The target is a bacterial type II toxin-antitoxin system toxin of the RelE/ParE family: MFTIELTQSAYRHLEAFKRFDRNQILDGIKAQLSYQPLEGTKNKKWLRQNPLADWELRIDPYRIFYDVDETQQIVRILAIGIKKRHKLIIENEEVTL

The starting design is a 90-residue minibinder: MSLEEILEKLTIFPIRDEDAPPNEAFHLVSLQGEGTFKVRLVEDEDDNITMTVRFFDGDDHVTAPVTPEQVNDPDLFHEAVAEAVARLLQ

Predicted structure:
């Protein structure tokens, strides 16, 4: 079972969400990343040459970007955003990947 | 909400902050379906550790002394945080 750690940036990204959205995001992170965070699924996919992270978790409409340290058994959440009208928004700014 | 329910629904997320003072640690705490809390641990020069737990969205907080054993044992830490959250919710 993996420990789920937030970077300071991901913590700051959570501040942009209202309470309901924040609860949904954190509940989904716990539910889907505590086991087998490196197992690709329809909601967990490896990202090639993505500046945000190695992996993406989808909890529609949210997007959670994470790396995995298998040696320490840590999932590190690096960024948290939301898809609005096909655009990724982090901290109220469009992110172009 | 009973302490038992809090213990069952509580998740602690360590916050990695490489710029944080070495005597301080931060955690984000989720109580499933209920809310989010912030935890700050501060160790003073005499090795006394104080835990502050507050609502994510507000100023209300509780503080409690915690032992090194409580901080370093995940189960004891879980219990200590749950007890502080219970006090905050009263």
């Amino acid at each position: 079972m993996f420990t789920i750690e937030l970077t300071q940036s991901a913590y700051r990204h959570l501040e942009a969400f209202k309470r309901f959205d924040r609860n949904q995001i954190l509940d989904g992170i716990k539910a889907q990343l505590s086991y087998q965070p490196l197992e690709g699924t329809k909601n967990k996919k490896w990202l090639r040459q993505n500046p945000l992270a190695d992996w993406e978790l989808r909890i529609d409409p949210y997007r959670i970007f994470y790396d995995v340290d298998e040696t320490q058994q840590i999932v590190r959440i690096l960024a948290i955003g939301i898809k609005k009208r096909h655009k990724l928004i982090i901290e109220n700014e469009e992110v172009t990947l | 909400m009973s302490l038992e329910e809090i213990l069952e629904k509580l998740t602690i997320f360590p916050i990695r902050d490489e710029d944080a003072p070495p005597n301080e640690a931060f955690h984000l705490v989720s109580l499933q379906g209920e809310g989010t809390f912030k935890v700050r641990l501060v160790e003073d020069e005499d090795d006394n550790i104080t835990m502050t737990v507050r609502f994510f969205d507000g100023d209300d907080h509780v503080t409690a002394p915690v032992t090194p054993e409580q901080v370093n044992d995940p189960d004891l830490f879980h219990e200590a945080v749950a007890e502080a959250v219970a006090r905050l919710l009263q």

The site spans a strand surface of the target (T3 to T7, with R76 nearby) and a helical surface running from Q8 to K30. The binder's first strand pairs with the target's backbone at L6 and Q8, while its second and third strands and the loop holding F56 and D57 face the helical side. Every structure and outcome here is a computer prediction, and none has been measured. Each step makes one or more swaps in the working design, the best so far, and is compared with it.

## Step 1: F13I

F13I is a large predicted loss. F13, on the binder's first strand, lies against target I4, L6 and L26, linking the target's strand to its helix. Isoleucine keeps I4 and L6 and touches E5, but no longer reaches L26. Hydrophobic character alone seems insufficient here, so F13 stays.

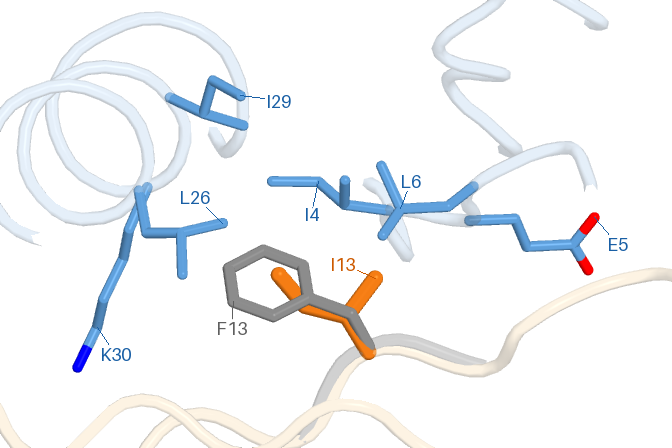
F13I beside target I4, L6 and L26, with the old side chain in gray, the new one in orange and target residues in blue. Throughout, dashed lines are the polar contacts of just the one model drawn; the text goes by what most predictions agree on, which may be fewer bonds.

## Step 2: F13T

F13T is also predicted to be very harmful. Threonine makes the same contacts as isoleucine and likewise misses target L26, which binder S30 now loses too. A short, partly polar side chain probably leaves this greasy patch poorly covered.

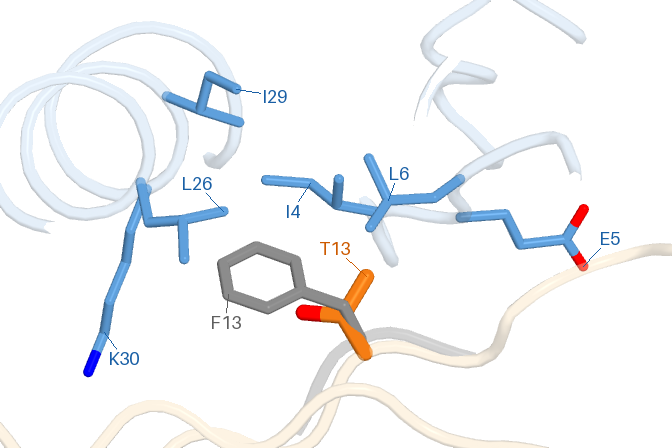
F13T among target I4, E5, L6 and L26.

## Step 3: F13W

F13W gives a predicted loss, though a smaller one. Tryptophan retains target I4, L6 and L26 and extends to I29 and K30, while binder R16 gains a salt bridge to target E5. Binder P14, however, comes away from target T3. The bigger ring may disturb how the strand sits, despite covering more surface.

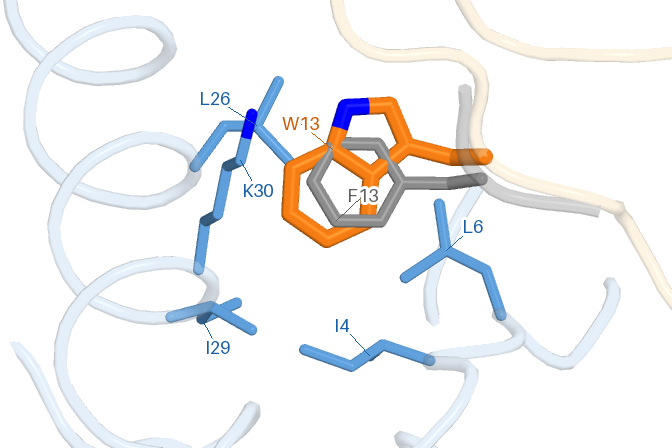
F13W with target I4, L6, L26, I29 and K30.

## Step 4: G35Q

G35Q brings a predicted gain. Glycine, on the binder's third strand, only grazes target N23, whereas glutamine lies against target R19. The backbones of binder G33 and E34 pick up hydrogen bonds to target D27 and N23, although binder T36 loses its own to N23. Replacing a flexible glycine may steady this stretch as well as add contact. G35Q enters the working design.

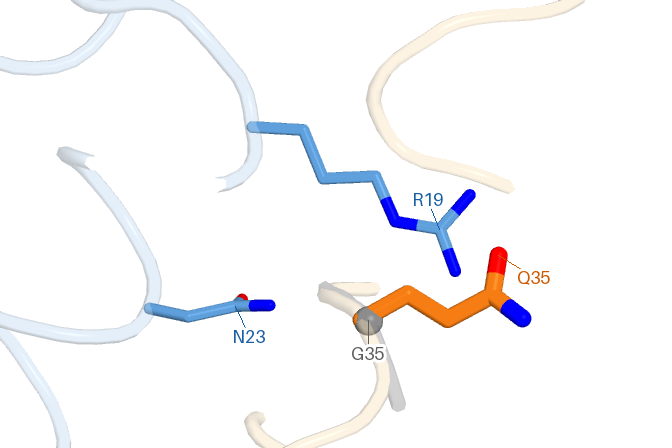
G35Q near target R19 and N23.

## Step 5: P14L

P14L is predicted to be harmful. Binder P14 rests on target T3 and bonds backbone to backbone with target L6. Leucine keeps both, touches E5 and, having the backbone NH that proline lacks, adds a hydrogen bond to I4. Binder L28 slips off target L6, but the contacts, richer overall, do not explain the result. Proline's rigidity may matter.

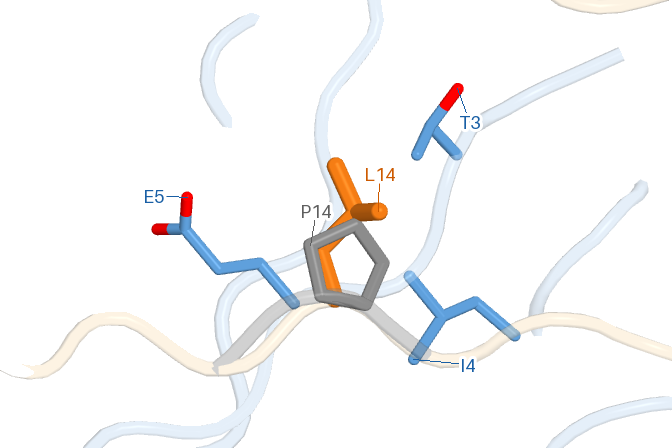
P14L alongside target T3, I4 and E5.

## Step 6: I15V+R16Y

I15V+R16Y is predicted to be harmless, with no real gain. Valine covers target Y11 as isoleucine does. Tyrosine preserves the packing on target E5 and the backbone bonds to L6 and Q8, and gives up both the contact with target R76 and the closeness of like charges there. These effects may offset each other, and neither swap is kept.

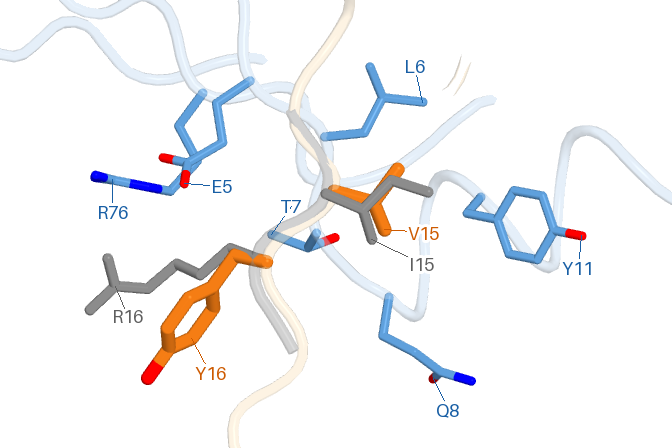
I15V+R16Y with target E5, L6, Q8, Y11 and R76.

## Step 7: R16F

For R16F the prediction is a loss. Phenylalanine makes the same contacts as tyrosine, while binder L28 leaves target L6 and binder K38 gains a hydrogen bond to target Y11. Removing the like charge beside target R76 is therefore not enough. This charged spot may prefer a polar tip, which arginine and tyrosine share, but I15V clouds the comparison.

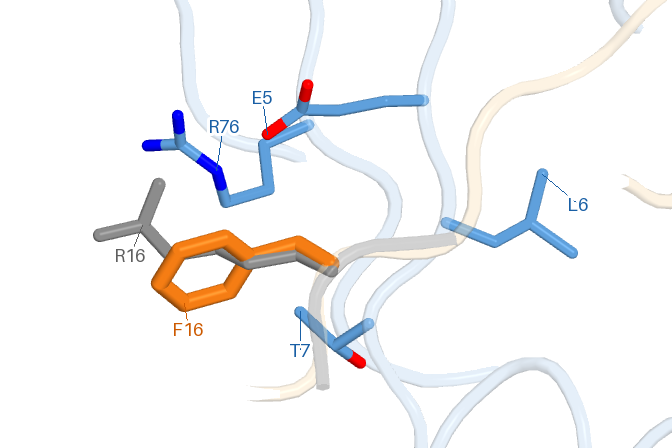
R16F next to target E5, L6, T7 and R76.

## Step 8: E34R

E34R leaves predicted binding about the same. Binder E34, on the third strand, uses its backbone to hydrogen bond with target R19 and N23, and arginine retains the N23 bond. Tolerance of a charge reversal suggests that the side chain contributes little. The working design is unchanged.

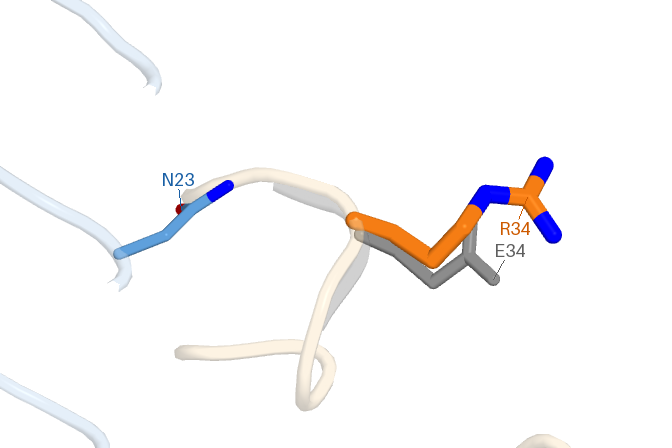
E34R near target N23.

## Step 9: I15A+Q32F

I15A+Q32F produces a large predicted loss. Alanine gives up the binder's packing on target Y11 at position 15 and merely brushes L6. In the loop after the second strand, phenylalanine presses on target D27, a poor chemical partner for a nonpolar ring. Binder R16, D17 and S30 also lose contacts, while binder D19 and T36 gain some. Either swap could be responsible.

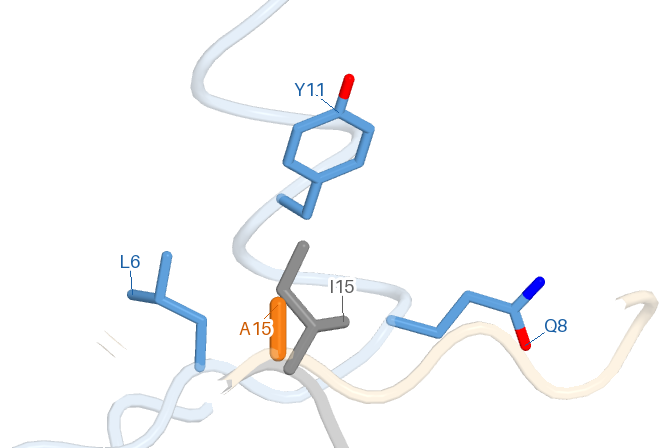
I15A with target L6, Q8 and Y11.

## Step 10: P14R+F56I

P14R+F56I is predicted to be harmful. Arginine keeps the backbone bond to target L6 but drops proline's contact with T3. Isoleucine, in the binder's loop, meets the same target Y11, E15 and R22 as F56, though without a flat aromatic face. Binder G33 also loses its bond to target D27. The two swaps cannot be separated.

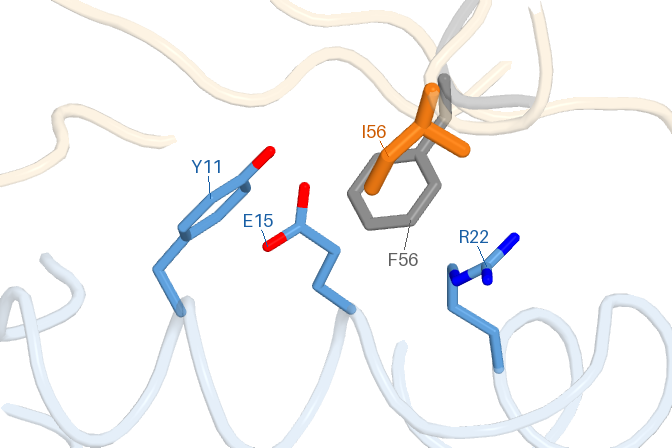
F56I against target Y11, E15 and R22.

## Step 11: E34V+K38R

E34V+K38R is predicted to be helpful. Valine keeps the backbone bond to target R19 and loses the one to N23. Further along the third strand, arginine settles on target Y11, which lysine was scarcely touching. Binder T36 now bonds to target R22 and leans on R22 and L26, although binder L28 and Q35 lose target L6 and R19 respectively. Valine favors strands and arginine can stack on aromatic rings, so either may help. Both are carried forward.

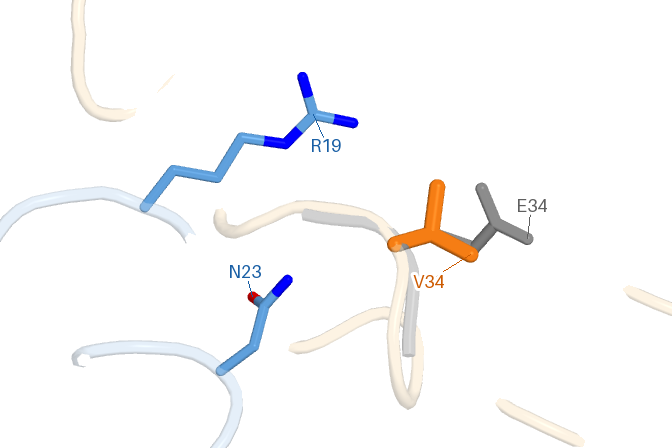
E34V beside target R19 and N23.

## Step 12: F13L

F13L results in a predicted loss. Leucine holds only target I4, letting go of L6 and L26, and binder T36 also comes off target L26. Binder L28 regains target L6, apparently without compensating. With smaller and larger replacements all faring worse, phenylalanine seems to have the size and shape that suit this patch.

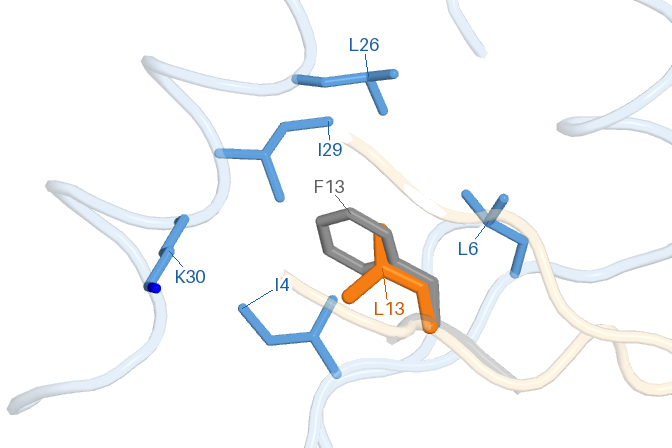
F13L among target I4, L6 and L26.

## Step 13: Q32S+T36Q

With Q32S+T36Q comes a predicted gain. Binder Q32 merely rests on target D27, whereas serine hydrogen bonds to it. At position 36, glutamine keeps threonine's contacts with target R22 and L26, and its longer amide side chain adds a hydrogen bond to N23. The backbones of binder G33 and V34 also bond to target N23, and binder Q35 returns to target R19. This polar network plausibly accounts for the gain, and the pair joins the working design with the credit shared.

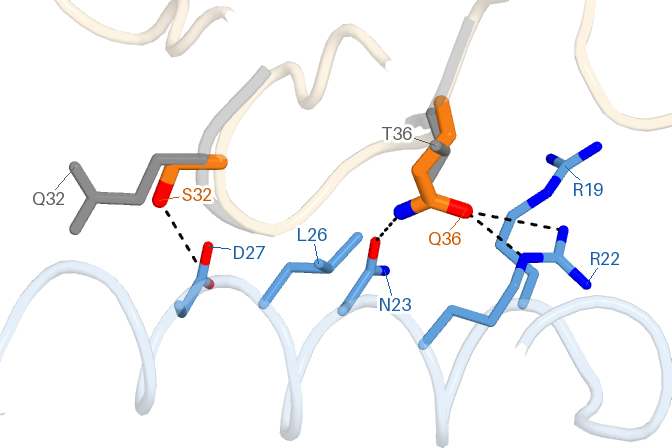
Q32S+T36Q facing target R19, R22, N23, L26 and D27.

## Step 14: L10M+Q35E

L10M+Q35E is predicted to be neutral. On the binder's first strand, methionine sits at the fringe of target K30, as leucine does. Glutamate stays on target R19 and forms a salt bridge with it, but binder D57 loses its own bridge to that arginine, so one acid may simply replace another. Neither swap is retained.

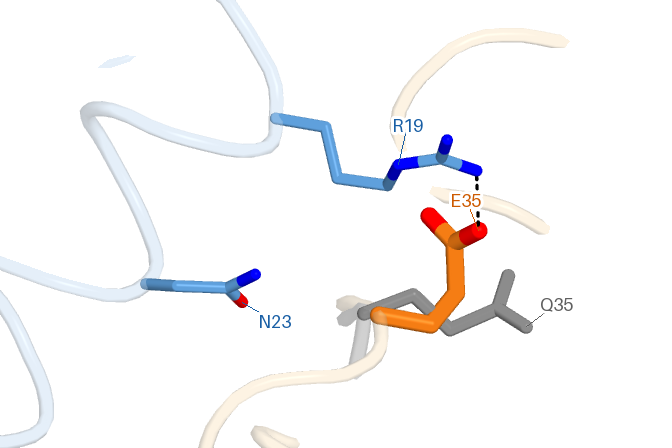
Q35E near target R19 and N23.

## Step 15: P14F+I15E

The pair P14F+I15E is a predicted loss. Like leucine, phenylalanine adds a backbone bond to target I4, and it keeps T3 while losing E5. Glutamate still touches target Y11 but puts a charge where a hydrophobic side chain sat. Binder T11, L28 and D57 lose interactions with target K30, Y11 and R19 respectively. Either swap may unsettle the strand.

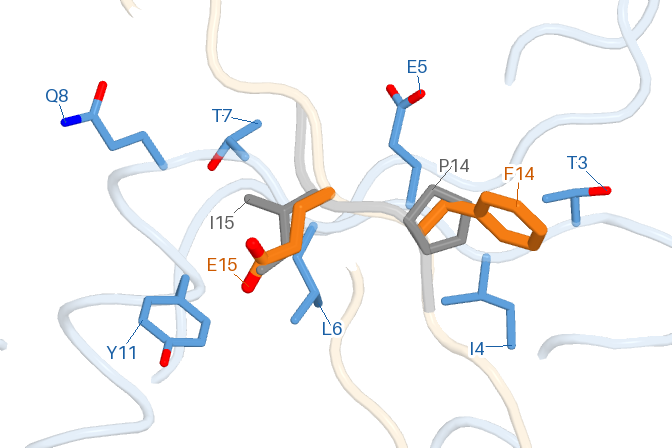
P14F+I15E along target T3 to Q8 and Y11.

## Step 16: D17S+F56D

D17S+F56D is predicted to be harmful. Just past the binder's first strand, serine turns a packing contact with target Q8 into a hydrogen bond. Aspartate bonds to target Y11, but forfeits the ring's packing on Y11, E15 and R22 and brings a negative charge close to E15. That makes F56D the likelier cause, though it is not tested alone.

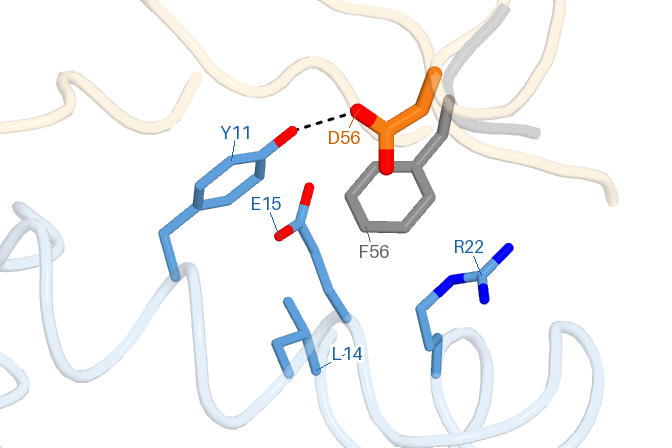
F56D with target Y11, L14, E15 and R22.

## Step 17: F13I+Q36L

F13I+Q36L leads to a large predicted loss. The binder adopts a different pose, in which I13 has no stable contact with the target. Leucine cannot make glutamine's hydrogen bonds to target R22 and N23, and ends up on L6 and Y11. Since F13I alone is very harmful in the predictions, this says little about Q36L itself.

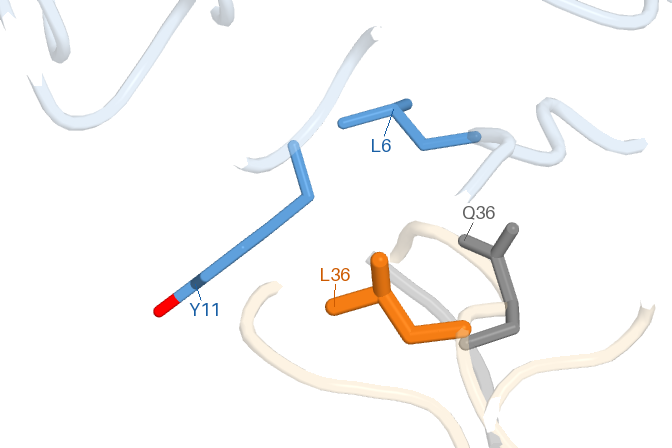
Q36L near target L6 and Y11, with the old binder laid onto the new pose.

## Step 18: L10E+V34A

L10E+V34A makes no appreciable predicted difference. Glutamate, despite its complementary charge, only skims target K30. Alanine keeps the backbone bond to target N23, again suggesting that the side chain at binder position 34 matters little. The swaps are not adopted.

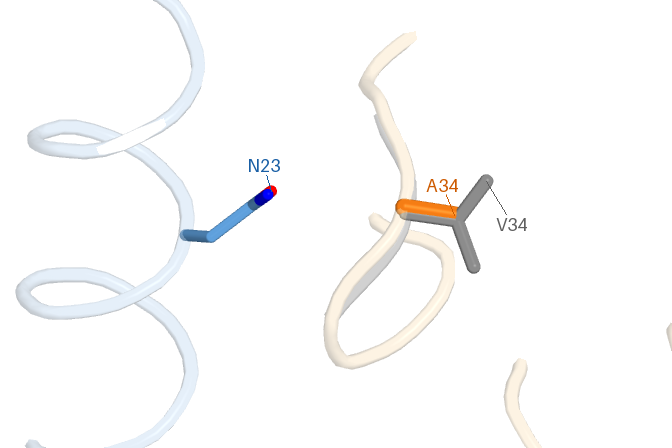
V34A beside target N23.

## The final design

The best design comes from step 13 and carries Q32S+E34V+G35Q+T36Q+K38R: MSLEEILEKLTIFPIRDEDAPPNEAFHLVSLSGVQQFRVRLVEDEDDNITMTVRFFDGDDHVTAPVTPEQVNDPDLFHEAVAEAVARLLQ

It shows a large predicted gain over the start, with a confidently modelled interface. Binder R38 is no longer among the contacts, so its role remains uncertain.

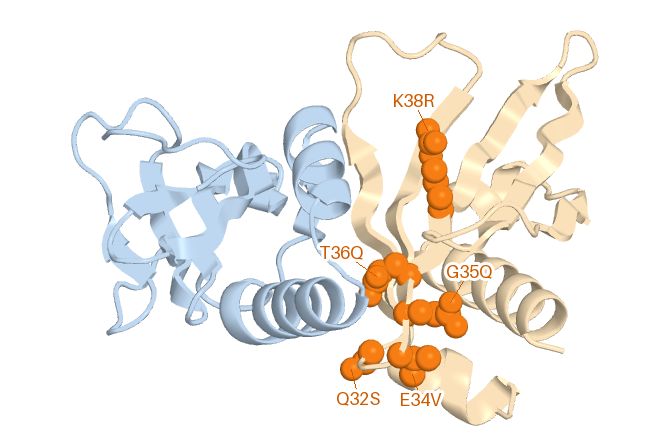
The final complex, with the target in pale blue, the binder in pale orange and side chains that differ from the start as orange spheres.

## What this target wants

The predictions favor a binder strand paired with target L6 and Q8, with F13 spanning target I4, L6 and L26. They support proline at binder position 14, a hydrophobic side chain at 15 and an aromatic ring at 56, the last two against target Y11, although the evidence for 15 and 56 comes from paired swaps. Binder L28 and S30 complete the cover of target L26, and binder T11 bonds to target K30.

Along the target's helix, the predictions favor polar partners: S32 for target D27, Q35 (or possibly glutamate) for R19, Q36 for R22 and N23, and the untested D57 for both arginines. Binder positions 10 and 34 appear tolerant. The changes to avoid are resizing F13, replacing P14, putting phenylalanine at 16 and, less certainly, shrinking 15 to alanine or placing an acid at 15 or 56. An added hydrogen bond or salt bridge does not by itself ensure a predicted gain, particularly when existing contacts are lost along the way.